# Fitting a helical minibinder to a CheX-like domain

The site on this target, a chemotaxis phosphatase CheX-like domain-containing protein from Micrococcales, posed a problem of mixed chemistry. Leucines and an isoleucine lay among serines, glycines and charged residues. A partner had to cover the nonpolar surface while compensating any polar groups that it stripped of water.

Target sequence: MPIAIPDPKPIKDLFESLLGRDVSMLPLDKPVVPTARRACCVGLYVDTDQNVKALVAADLPLAARAGAALGLVPKAGADTAIENDELPAALYDNFYEVMNIFSSLFNVGDPEDHLKLSQVFQPGMVIPTDAAKMLRGLGKRADFTLSVDGYGDGALGVVVPF

Starting binder sequence: TRARAARRKVIAELERLADQFSPLERRAIVRWFLQHARDNARKRQEIARVARDDPRERRRLERRLDREVAERLADFLETVEEIAAQ

Modelled complex:
């Protein structure tokens, strides 16, 4: 069963609910893809047969800012992680929970087609070749800039197979 | 929307009181927002399913959910104020 990319409003509402803050979203024409110069968290969502059916990529600023907001860590803590180009374990753990709940946005149909979060790759980690190919052009996608009130901007990419 | 206004009030209070929460209280606040988000996401999934082909019904159900979310946030704000008063 093909997985649909969630509409923007449910994504915005999820982040606002989790973070307890206003989040604004704008479409982004440039794909969110990890590169040597752009660290990203990448989440893999699998079906019951362990086939990857969706990916979510968040750049380091989004992961740090959302992770900090969730944990009531001040803006400066997120800014330090971004400046150091490294996501501390506490912020990663918080953002993992955001990614885990994000699975619900894919799961609008029959329960047997529901996805679960299999793994979240830390910024800078090597992701599996098949996932990298999906992120770089072998899938349908929608990308956004998210602005987290009190913290700042980050970018989110959602990719599903053709 | 009512939920957005209620959320702004909770955010303002949490920011005002940020240094007063113990580590245990901070974890409780985080757990509340995680559960809040799960419940909202589940309810939105149900609305999308039930009102798949009926945009007017979908908007009606979404407005009802907005009021419910606002009520839950208002209740949570009262809890935050009680914790801080201890």
């Amino acid at each position: 069963m093909p997985i649909a990319i969630p509409d923007p409003k449910p994504i915005k509402d999820l982040f606002e609910s989790l973070l307890g803050r206003d989040v604004s979203m704008l479409p982004l024409d440039k794909p969110v893809v990890p590169t040597a110069r752009r660290a990203c968290c990448v989440g893999l969502y699998v079906d019951t047969d362990q086939n990857v059916k969706a990916l979510v990529a968040a750049d380091l600023p989004l992961a740090a800012r959302a992770g900090a907001a969730l944990g009531l860590v001040p803006k400066a803590g997120a800014d330090t992680a971004i400046e150091n180009d490294e996501l501390p374990a506490a912020l990663y753990d918080n953002f993992y929970e955001v990614m885990n709940i994000f699975s619900s946005l894919f799961n609008v149909g029959d329960p047997e087609d529901h996805l679960k979060l299999s793994q979240v790759f830390q910024p800078g980690m090597v992701i599996p070749t098949d996932a990298a190919k999906m992120l770089r052009g072998l899938g349908k996608r929608a990308d956004f800039t998210l602005s987290v009130d009190g913290y700042g901007d980050g970018a989110l990419g959602v990719v599903v197979p053709f | 929307t009512r939920a957005r206004a209620a959320r702004r009030k909770v955010i303002a209070e949490l920011e005002r009181l940020a240094d007063q929460f113990s580590p245990l209280e901070r974890r409780a606040i985080v757990r509340w927002f995680l559960q809040h988000a799960r419940d909202n996401a589940r309810k939105r999934q149900e609305i999308a399913r039930v009102a798949r082909d009926d945009p007017r019904e979908r908007r009606r159900l979404e407005r009802r959910l907005d009021r419910e979310v606002a009520e839950r946030l208002a209740d949570f704000l009262e809890t935050v104020e009680e914790i801080a008063a201890q």

The 86-residue binder met the site with two helices. Helix 1 faced the target loop containing Gly20, Arg21 and Asp22, while helix 2 ran past target Leu72, Leu18, Ile101 and Ser104. Each step mutated the best design so far and was compared with it. All structures and effects were computed, and none was measured by experiment.

## Step 1: R4K and E57R

Binder Arg4, in helix 1, formed a salt bridge with target Asp22, whereas Glu57, in binder helix 3, had no stable contact. Next to the starting design, the R4K/E57R variant was predicted to bind the target better.

Lys4 only grazed Asp22, and Arg57 made no lasting contact. The contacts did not explain the gain, and neither mutation could be credited alone. Both were carried forward.

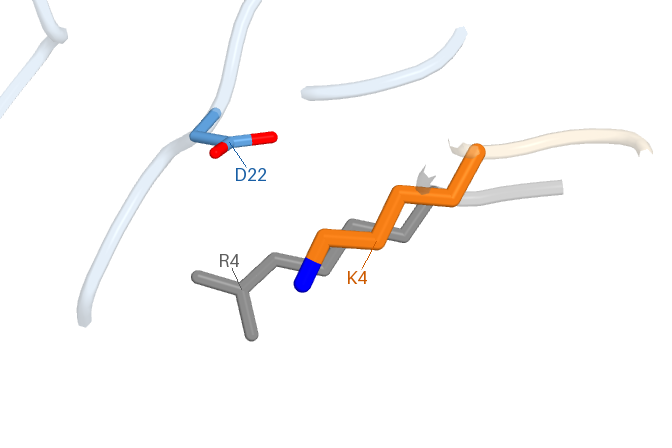
R4K is shown near target Asp22, with the old side chain gray, the new one orange and target residues blue. Only one of the repeated predictions is pictured each time, with dashes for its possible hydrogen bonds; the description keeps to bonds found in a majority of the models.

## Step 2: R44N

Binder Arg44, in helix 2, had initially paired with target Asp13 but now scarcely reached it. Owing to R44N, the modelled complex strengthened.

Asn44 made equally little contact with Asp13, although binder Arg7 gained packing against target Arg21. A long, charged side chain may have been a burden where it paired so loosely. The mutation was kept.

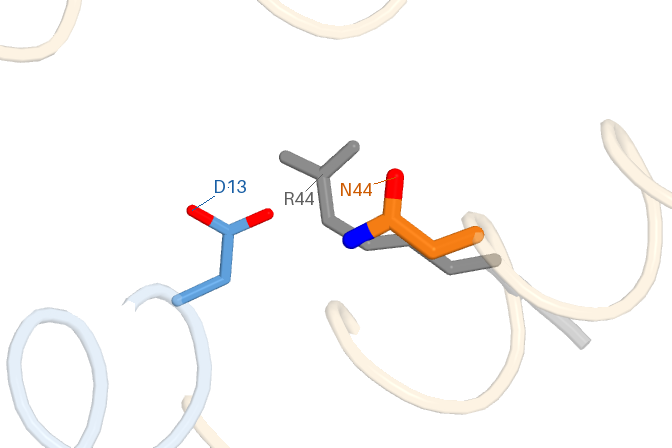
R44N is shown beside target Asp13.

## Step 3: R7P

Binder Arg7, in helix 1, lay against target Glu16, Gly20 and Arg21 and formed salt bridges with Glu16 and Asp22. Relative to the best design so far, R7P was predicted to strongly disfavor complex formation.

The variant could not be placed reliably and was discarded. Proline removed the positive charge and, lacking a backbone amide hydrogen, probably disturbed the helix too.

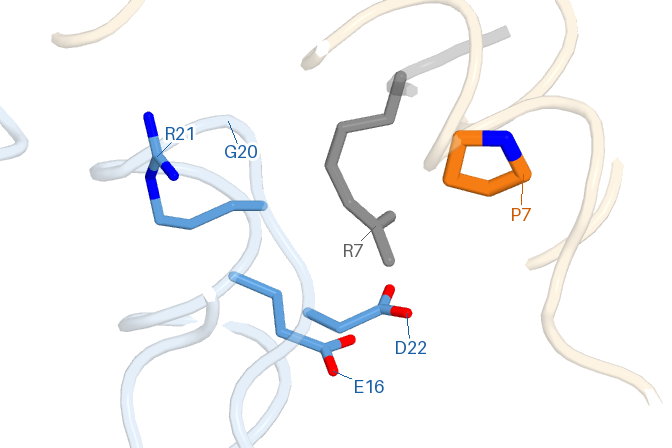
R7P is shown with target Glu16, Gly20, Arg21 and Asp22.

## Step 4: F33L

Binder Phe33, in helix 2, rested on target Leu18 and Gly20. The F33L mutation was expected to leave the binder far less able to bind the target.

Leu33 found no stable contact, and the binder shifted. Its Arg7 exchanged contacts with target Glu16 and Arg21 for a hydrogen bond to the Ser17 backbone, while its Lys4 paired with Glu16 but approached the like-charged target Lys12. Leucine apparently could not seat the helix as the ring had, and Phe33 was retained.

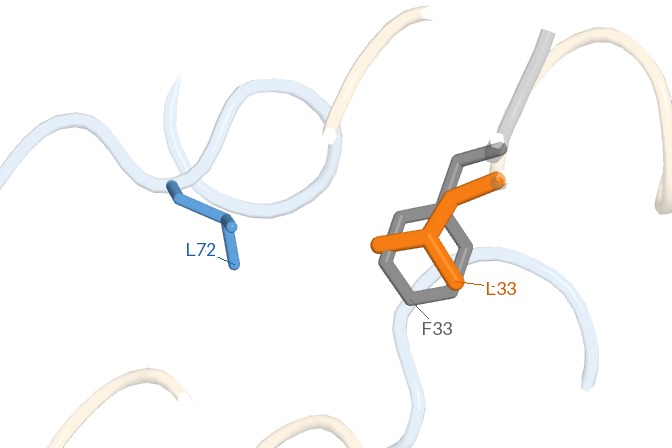
F33L is shown with target Leu72, the old binder laid onto the new pose.

## Step 5: L34R and N44R

In binder helix 2, Leu34 packed against target Leu18, Glu97 and Ile101, and Asn44 brushed target Asp13. Against the target, L34R with N44R made for a much worse predicted binder.

Arg34 kept only the Glu97 contact, while Arg44 formed a salt bridge with Asp13. Lost hydrophobic packing was a plausible cost, but the pair also reversed the favorable mutation of step 2. Neither was kept.

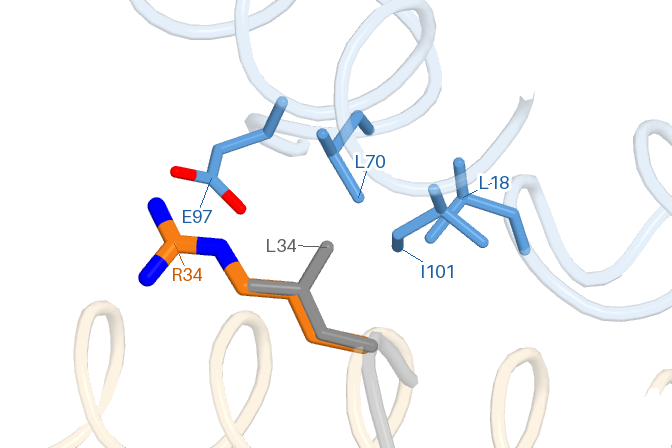
L34R is shown among target Leu18, Leu70, Glu97 and Ile101.

## Step 6: L34V and N40E

Binder Leu34 covered the same patch, and Asn40, further along helix 2, packed against target Ser17 and hydrogen-bonded to it. Where L34V and N40E were made, the binder's predicted affinity slipped.

Val34 kept leucine's partners and Glu40 kept the hydrogen bond, but not the packing on Ser17. Binder Arg7 lost its contacts with target Arg21 and Asp22, and binder Phe33 its packing on target Leu18. Either mutation might have loosened the fit, and both were dropped.

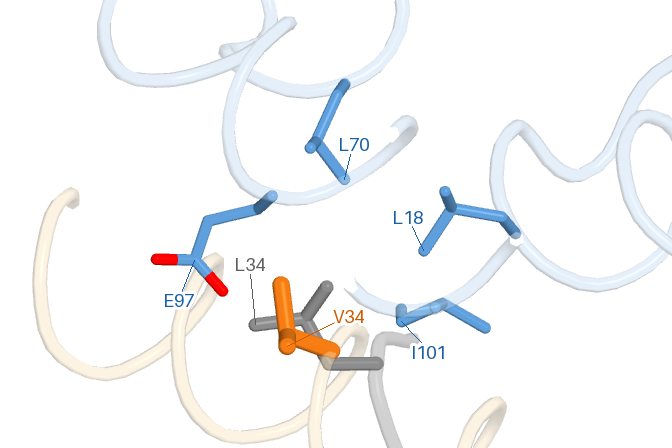
L34V is shown among target Leu18, Leu70, Glu97 and Ile101.

## Step 7: F33D and H36R

Binder Phe33 touched target Leu18 and Gly20, and His36, one helical turn away, touched target Ser17. Next to the best design so far, the F33D/H36R variant was computed to bind far worse.

No dependable arrangement emerged, and the pair was rejected. Burying a carboxylate beside leucine would be costly, although a contribution from Arg36 could not be excluded.

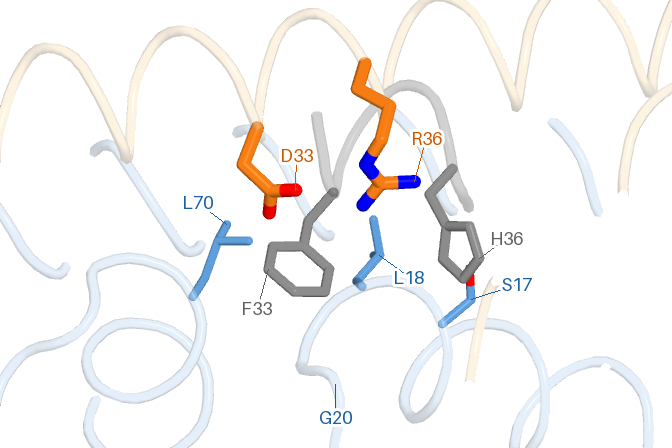
F33D and H36R are shown with target Ser17, Leu18, Gly20 and Leu70.

## Step 8: F33N and A37M

Binder Ala37, in helix 2, sat against target Ser17 and Leu18, sharing the latter with binder Phe33. Owing to F33N and A37M, the modelled complex weakened greatly.

The binder's position became uncertain. Asparagine lacked the ring's nonpolar surface, and methionine may have crowded a space suited to alanine, but the effects were not separated. Both mutations were discarded.

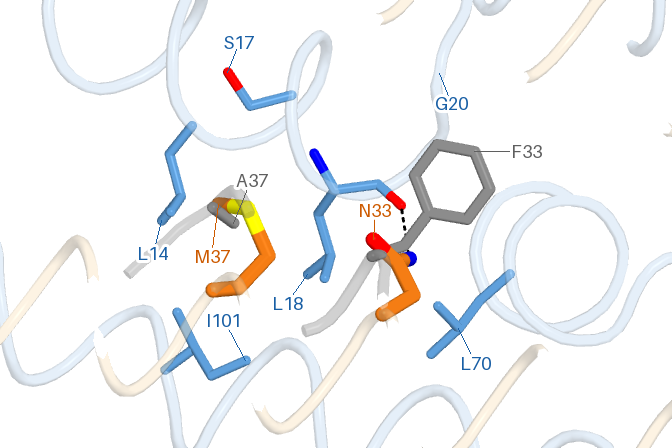
F33N and A37M are shown with target residues including Ser17, Leu18, Gly20 and Ile101.

## Step 9: I11Y

Binder Ile11, in helix 1, leaned on the target loop at Gly20 and Arg21. Relative to the best design so far, I11Y seemed in the calculation to disfavor complex formation sharply.

Tyr11 kept both contacts and added a hydrogen bond to Arg21, while binder Arg7 lost its packing there. These changes hardly explained so large a penalty, though the ring may have been too bulky. Ile11 stayed.

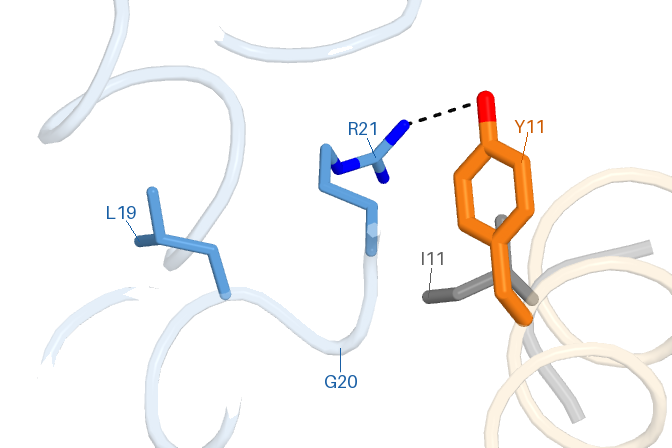
I11Y is shown beside target Leu19, Gly20 and Arg21.

## Step 10: R26S

Binder Arg26, early in helix 2, hydrogen-bonded to the backbone of target Leu72. The R26S mutation was predicted to leave the binder less able to bind.

Ser26 made no stable contact, and binder Arg7 no longer packed against target Arg21. Serine was presumably too short to reach the Leu72 backbone, and it was not adopted.

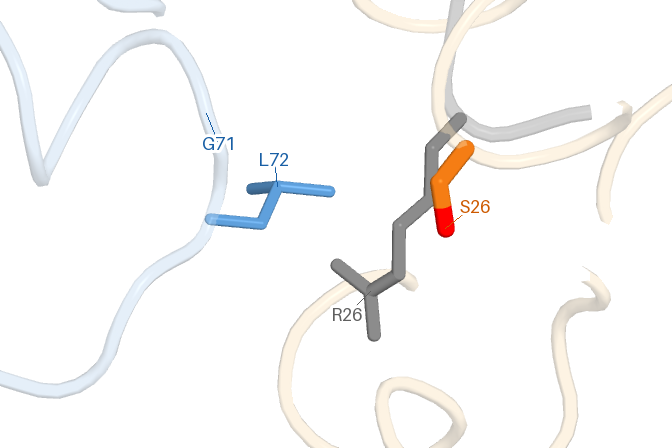
R26S is shown near target Gly71 and Leu72.

## Step 11: Q45I

Binder Gln45, late in helix 2, hydrogen-bonded to the backbone of target Ser104 and touched target Val108. Against the target, Q45I made for an essentially unchanged binder in the prediction.

Ile45 kept the Val108 contact without the hydrogen bond. Packing also lapsed between binder Arg7 and target Arg21, and between binder Phe33 and target Gly20. Nonpolar contact with valine may have offset these losses. With nothing gained, Gln45 remained.

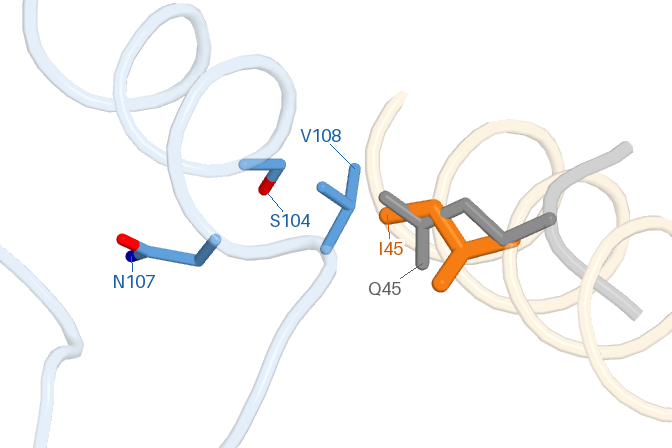
Q45I is shown with target Ser104, Asn107 and Val108.

## Step 12: N40Q

Binder Asn40 met target Ser17 through both packing and a hydrogen bond. Where N40Q was made, the computed affinity fell.

Gln40 preserved only the hydrogen bond, and binder Phe33 lost its packing on target Leu18. The extra methylene probably spoiled a close fit, as it may have with glutamate in step 6. Asn40 was retained.

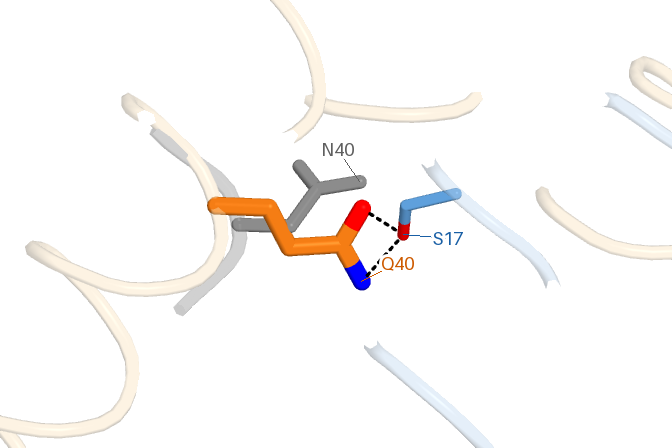
N40Q is shown beside target Ser17.

## Step 13: K4R

In the current model, binder Lys4 lay against target Asp22 and formed a salt bridge with it. Next to the best design so far, the K4R variant was predicted to bind about equally well.

Arg4 lost that pairing and approached the positive charge of target Lys12, yet without evident cost. The choice between these basic residues therefore seemed unimportant, which cautioned against crediting R4K for step 1. Lys4 stayed.

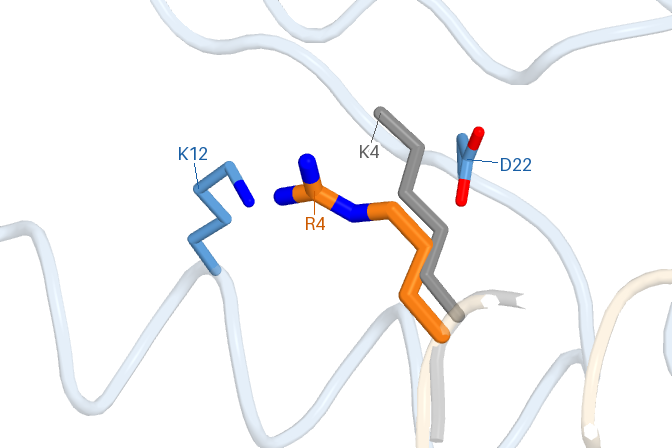
K4R is shown with target Lys12 and Asp22.

## Step 14: A41L

Binder Ala41, in helix 2, made only glancing contact with target Ser104. Owing to A41L, the modelled complex strengthened greatly.

Leu41 packed against both Ser104 and Leu105 of the target, probably filling space that a methyl group had left open. This apparently outweighed the packing lost by binder Arg7 on target Glu16 and Arg21, and by binder Phe33 on target Gly20. The mutation was carried forward.

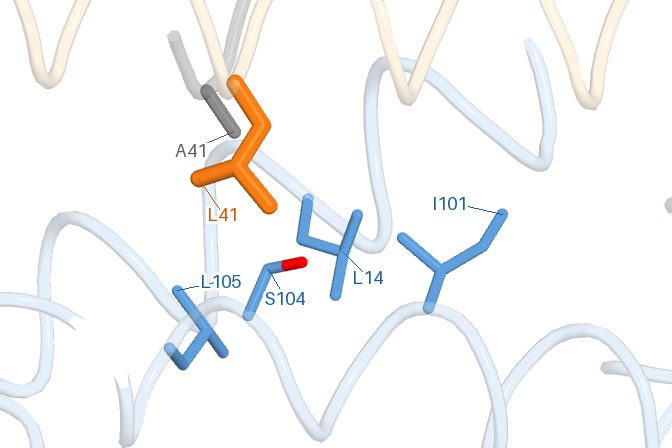
A41L is shown among target Leu14, Ile101, Ser104 and Leu105.

## Step 15: K4V and F33L

Binder Lys4 paired with target Asp22, while binder Phe33 now only skimmed target Ser17, Leu18, Gly20 and Leu70. Relative to the best design so far, K4V with F33L was predicted to disfavor complex formation severely.

No reliable binding geometry was found, and the pair was rejected. Step 4 suggested that losing the ring could suffice, so the effect of Val4 remained unknown.

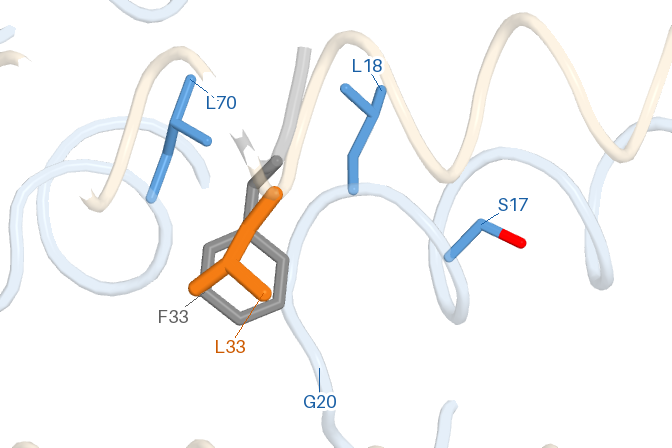
F33L is shown with target Ser17, Leu18, Gly20 and Leu70, the variant laid onto the earlier design's pose.

## Step 16: F33I

Binder Phe33, with the same light contacts, was replaced by a β-branched residue. The F33I mutation was expected to leave the binder much less able to bind.

Ile33 packed against target Leu18 and Leu70, but binder Arg7, Ile29 and His36 lost contacts with target Asp22, Leu72 and Ser17, respectively. Closer local packing seemed to come at the expense of the wider interface, and the mutation was dropped.

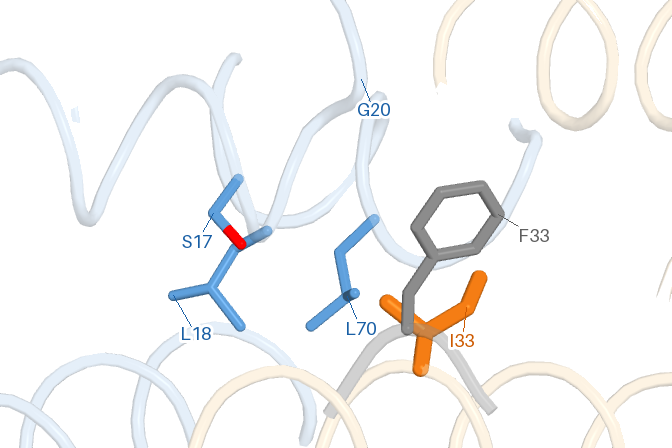
F33I is shown with target Ser17, Leu18, Gly20 and Leu70.

## Step 17: F33L

Binder Phe33, lightly touching the surface around target Leu18, was changed to leucine alone, now with binder Leu41 present. Against the target, F33L made for a far worse predicted binder.

Leu33 had no lasting contact. Binder Arg7, Val30 and Leu41 gained packing on target Ser17, Gly71 and Leu14, respectively, but binder Arg7, Ile29 and Leu34 lost contacts with target Asp22, Leu72 and Ile101. The ring's shape thus appeared to position its neighbors, and Phe33 was kept.

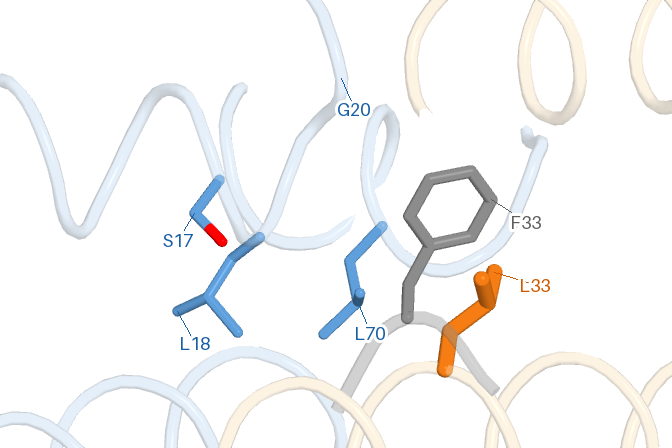
F33L is shown with target Ser17, Leu18, Gly20 and Leu70.

## Step 18: R8V

Binder Arg8, in helix 1, formed a salt bridge with target Asp22. Where R8V was made, the predicted affinity was roughly preserved.

Val8 had no stable contact. The lost bridge was probably redundant, since binder Lys4 and Arg7 also paired with Asp22. The mutation offered no advantage and was not kept.

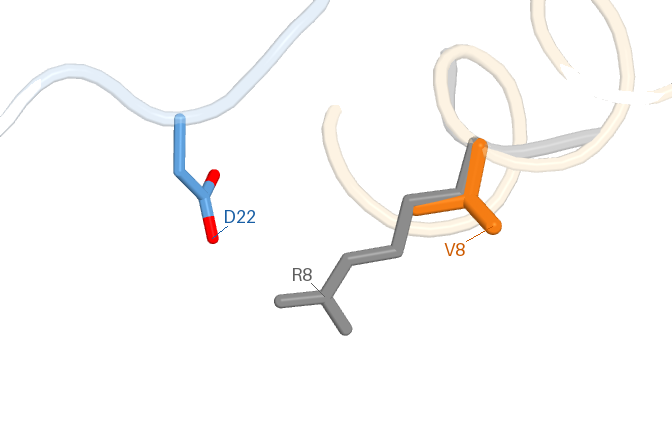
R8V is shown near target Asp22.

## The resulting design and the needs of the site

The best design overall carried R4K, A41L, R44N and E57R, and was predicted to bind far better than the start.

Final binder sequence: TRAKAARRKVIAELERLADQFSPLERRAIVRWFLQHARDNLRKNQEIARVARDDPRRRRRLERRLDREVAERLADFLETVEEIAAQ

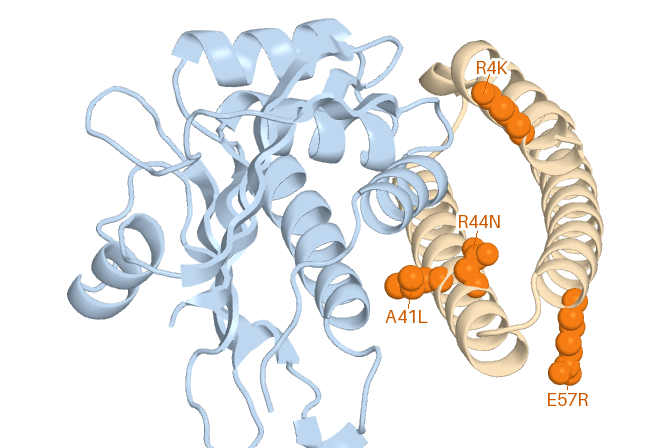
The whole final complex is shown with the target pale blue, the binder pale orange and the side chains that differ from the start as orange spheres.

On binder helix 2, the predictions favored nonpolar side chains of particular shapes. Leucine at position 41 reached target Ser104 and Leu105, and phenylalanine at 33 could not be replaced by leucine or isoleucine, however light its contacts looked. Binder Leu34, against target Ile101, and the small Ala37 also seemed worth preserving, although they were changed only in pairs. Polar contacts depended on reach, with the long binder Arg26 favored for the target Leu72 backbone and the short binder Asn40 for target Ser17. Asparagine was preferred to arginine at binder position 44.

On binder helix 1, the predictions favored Arg7 facing target Glu16 and Asp22, though only proline was compared, and Ile11 against target Gly20. The binder tolerated arginine at position 4, valine at 8 and, on helix 2, isoleucine at 45. The changes to avoid, according to the models, were proline at 7, tyrosine at 11, serine at 26, a longer side chain at 40 and, most consistently, loss of the aromatic ring at 33.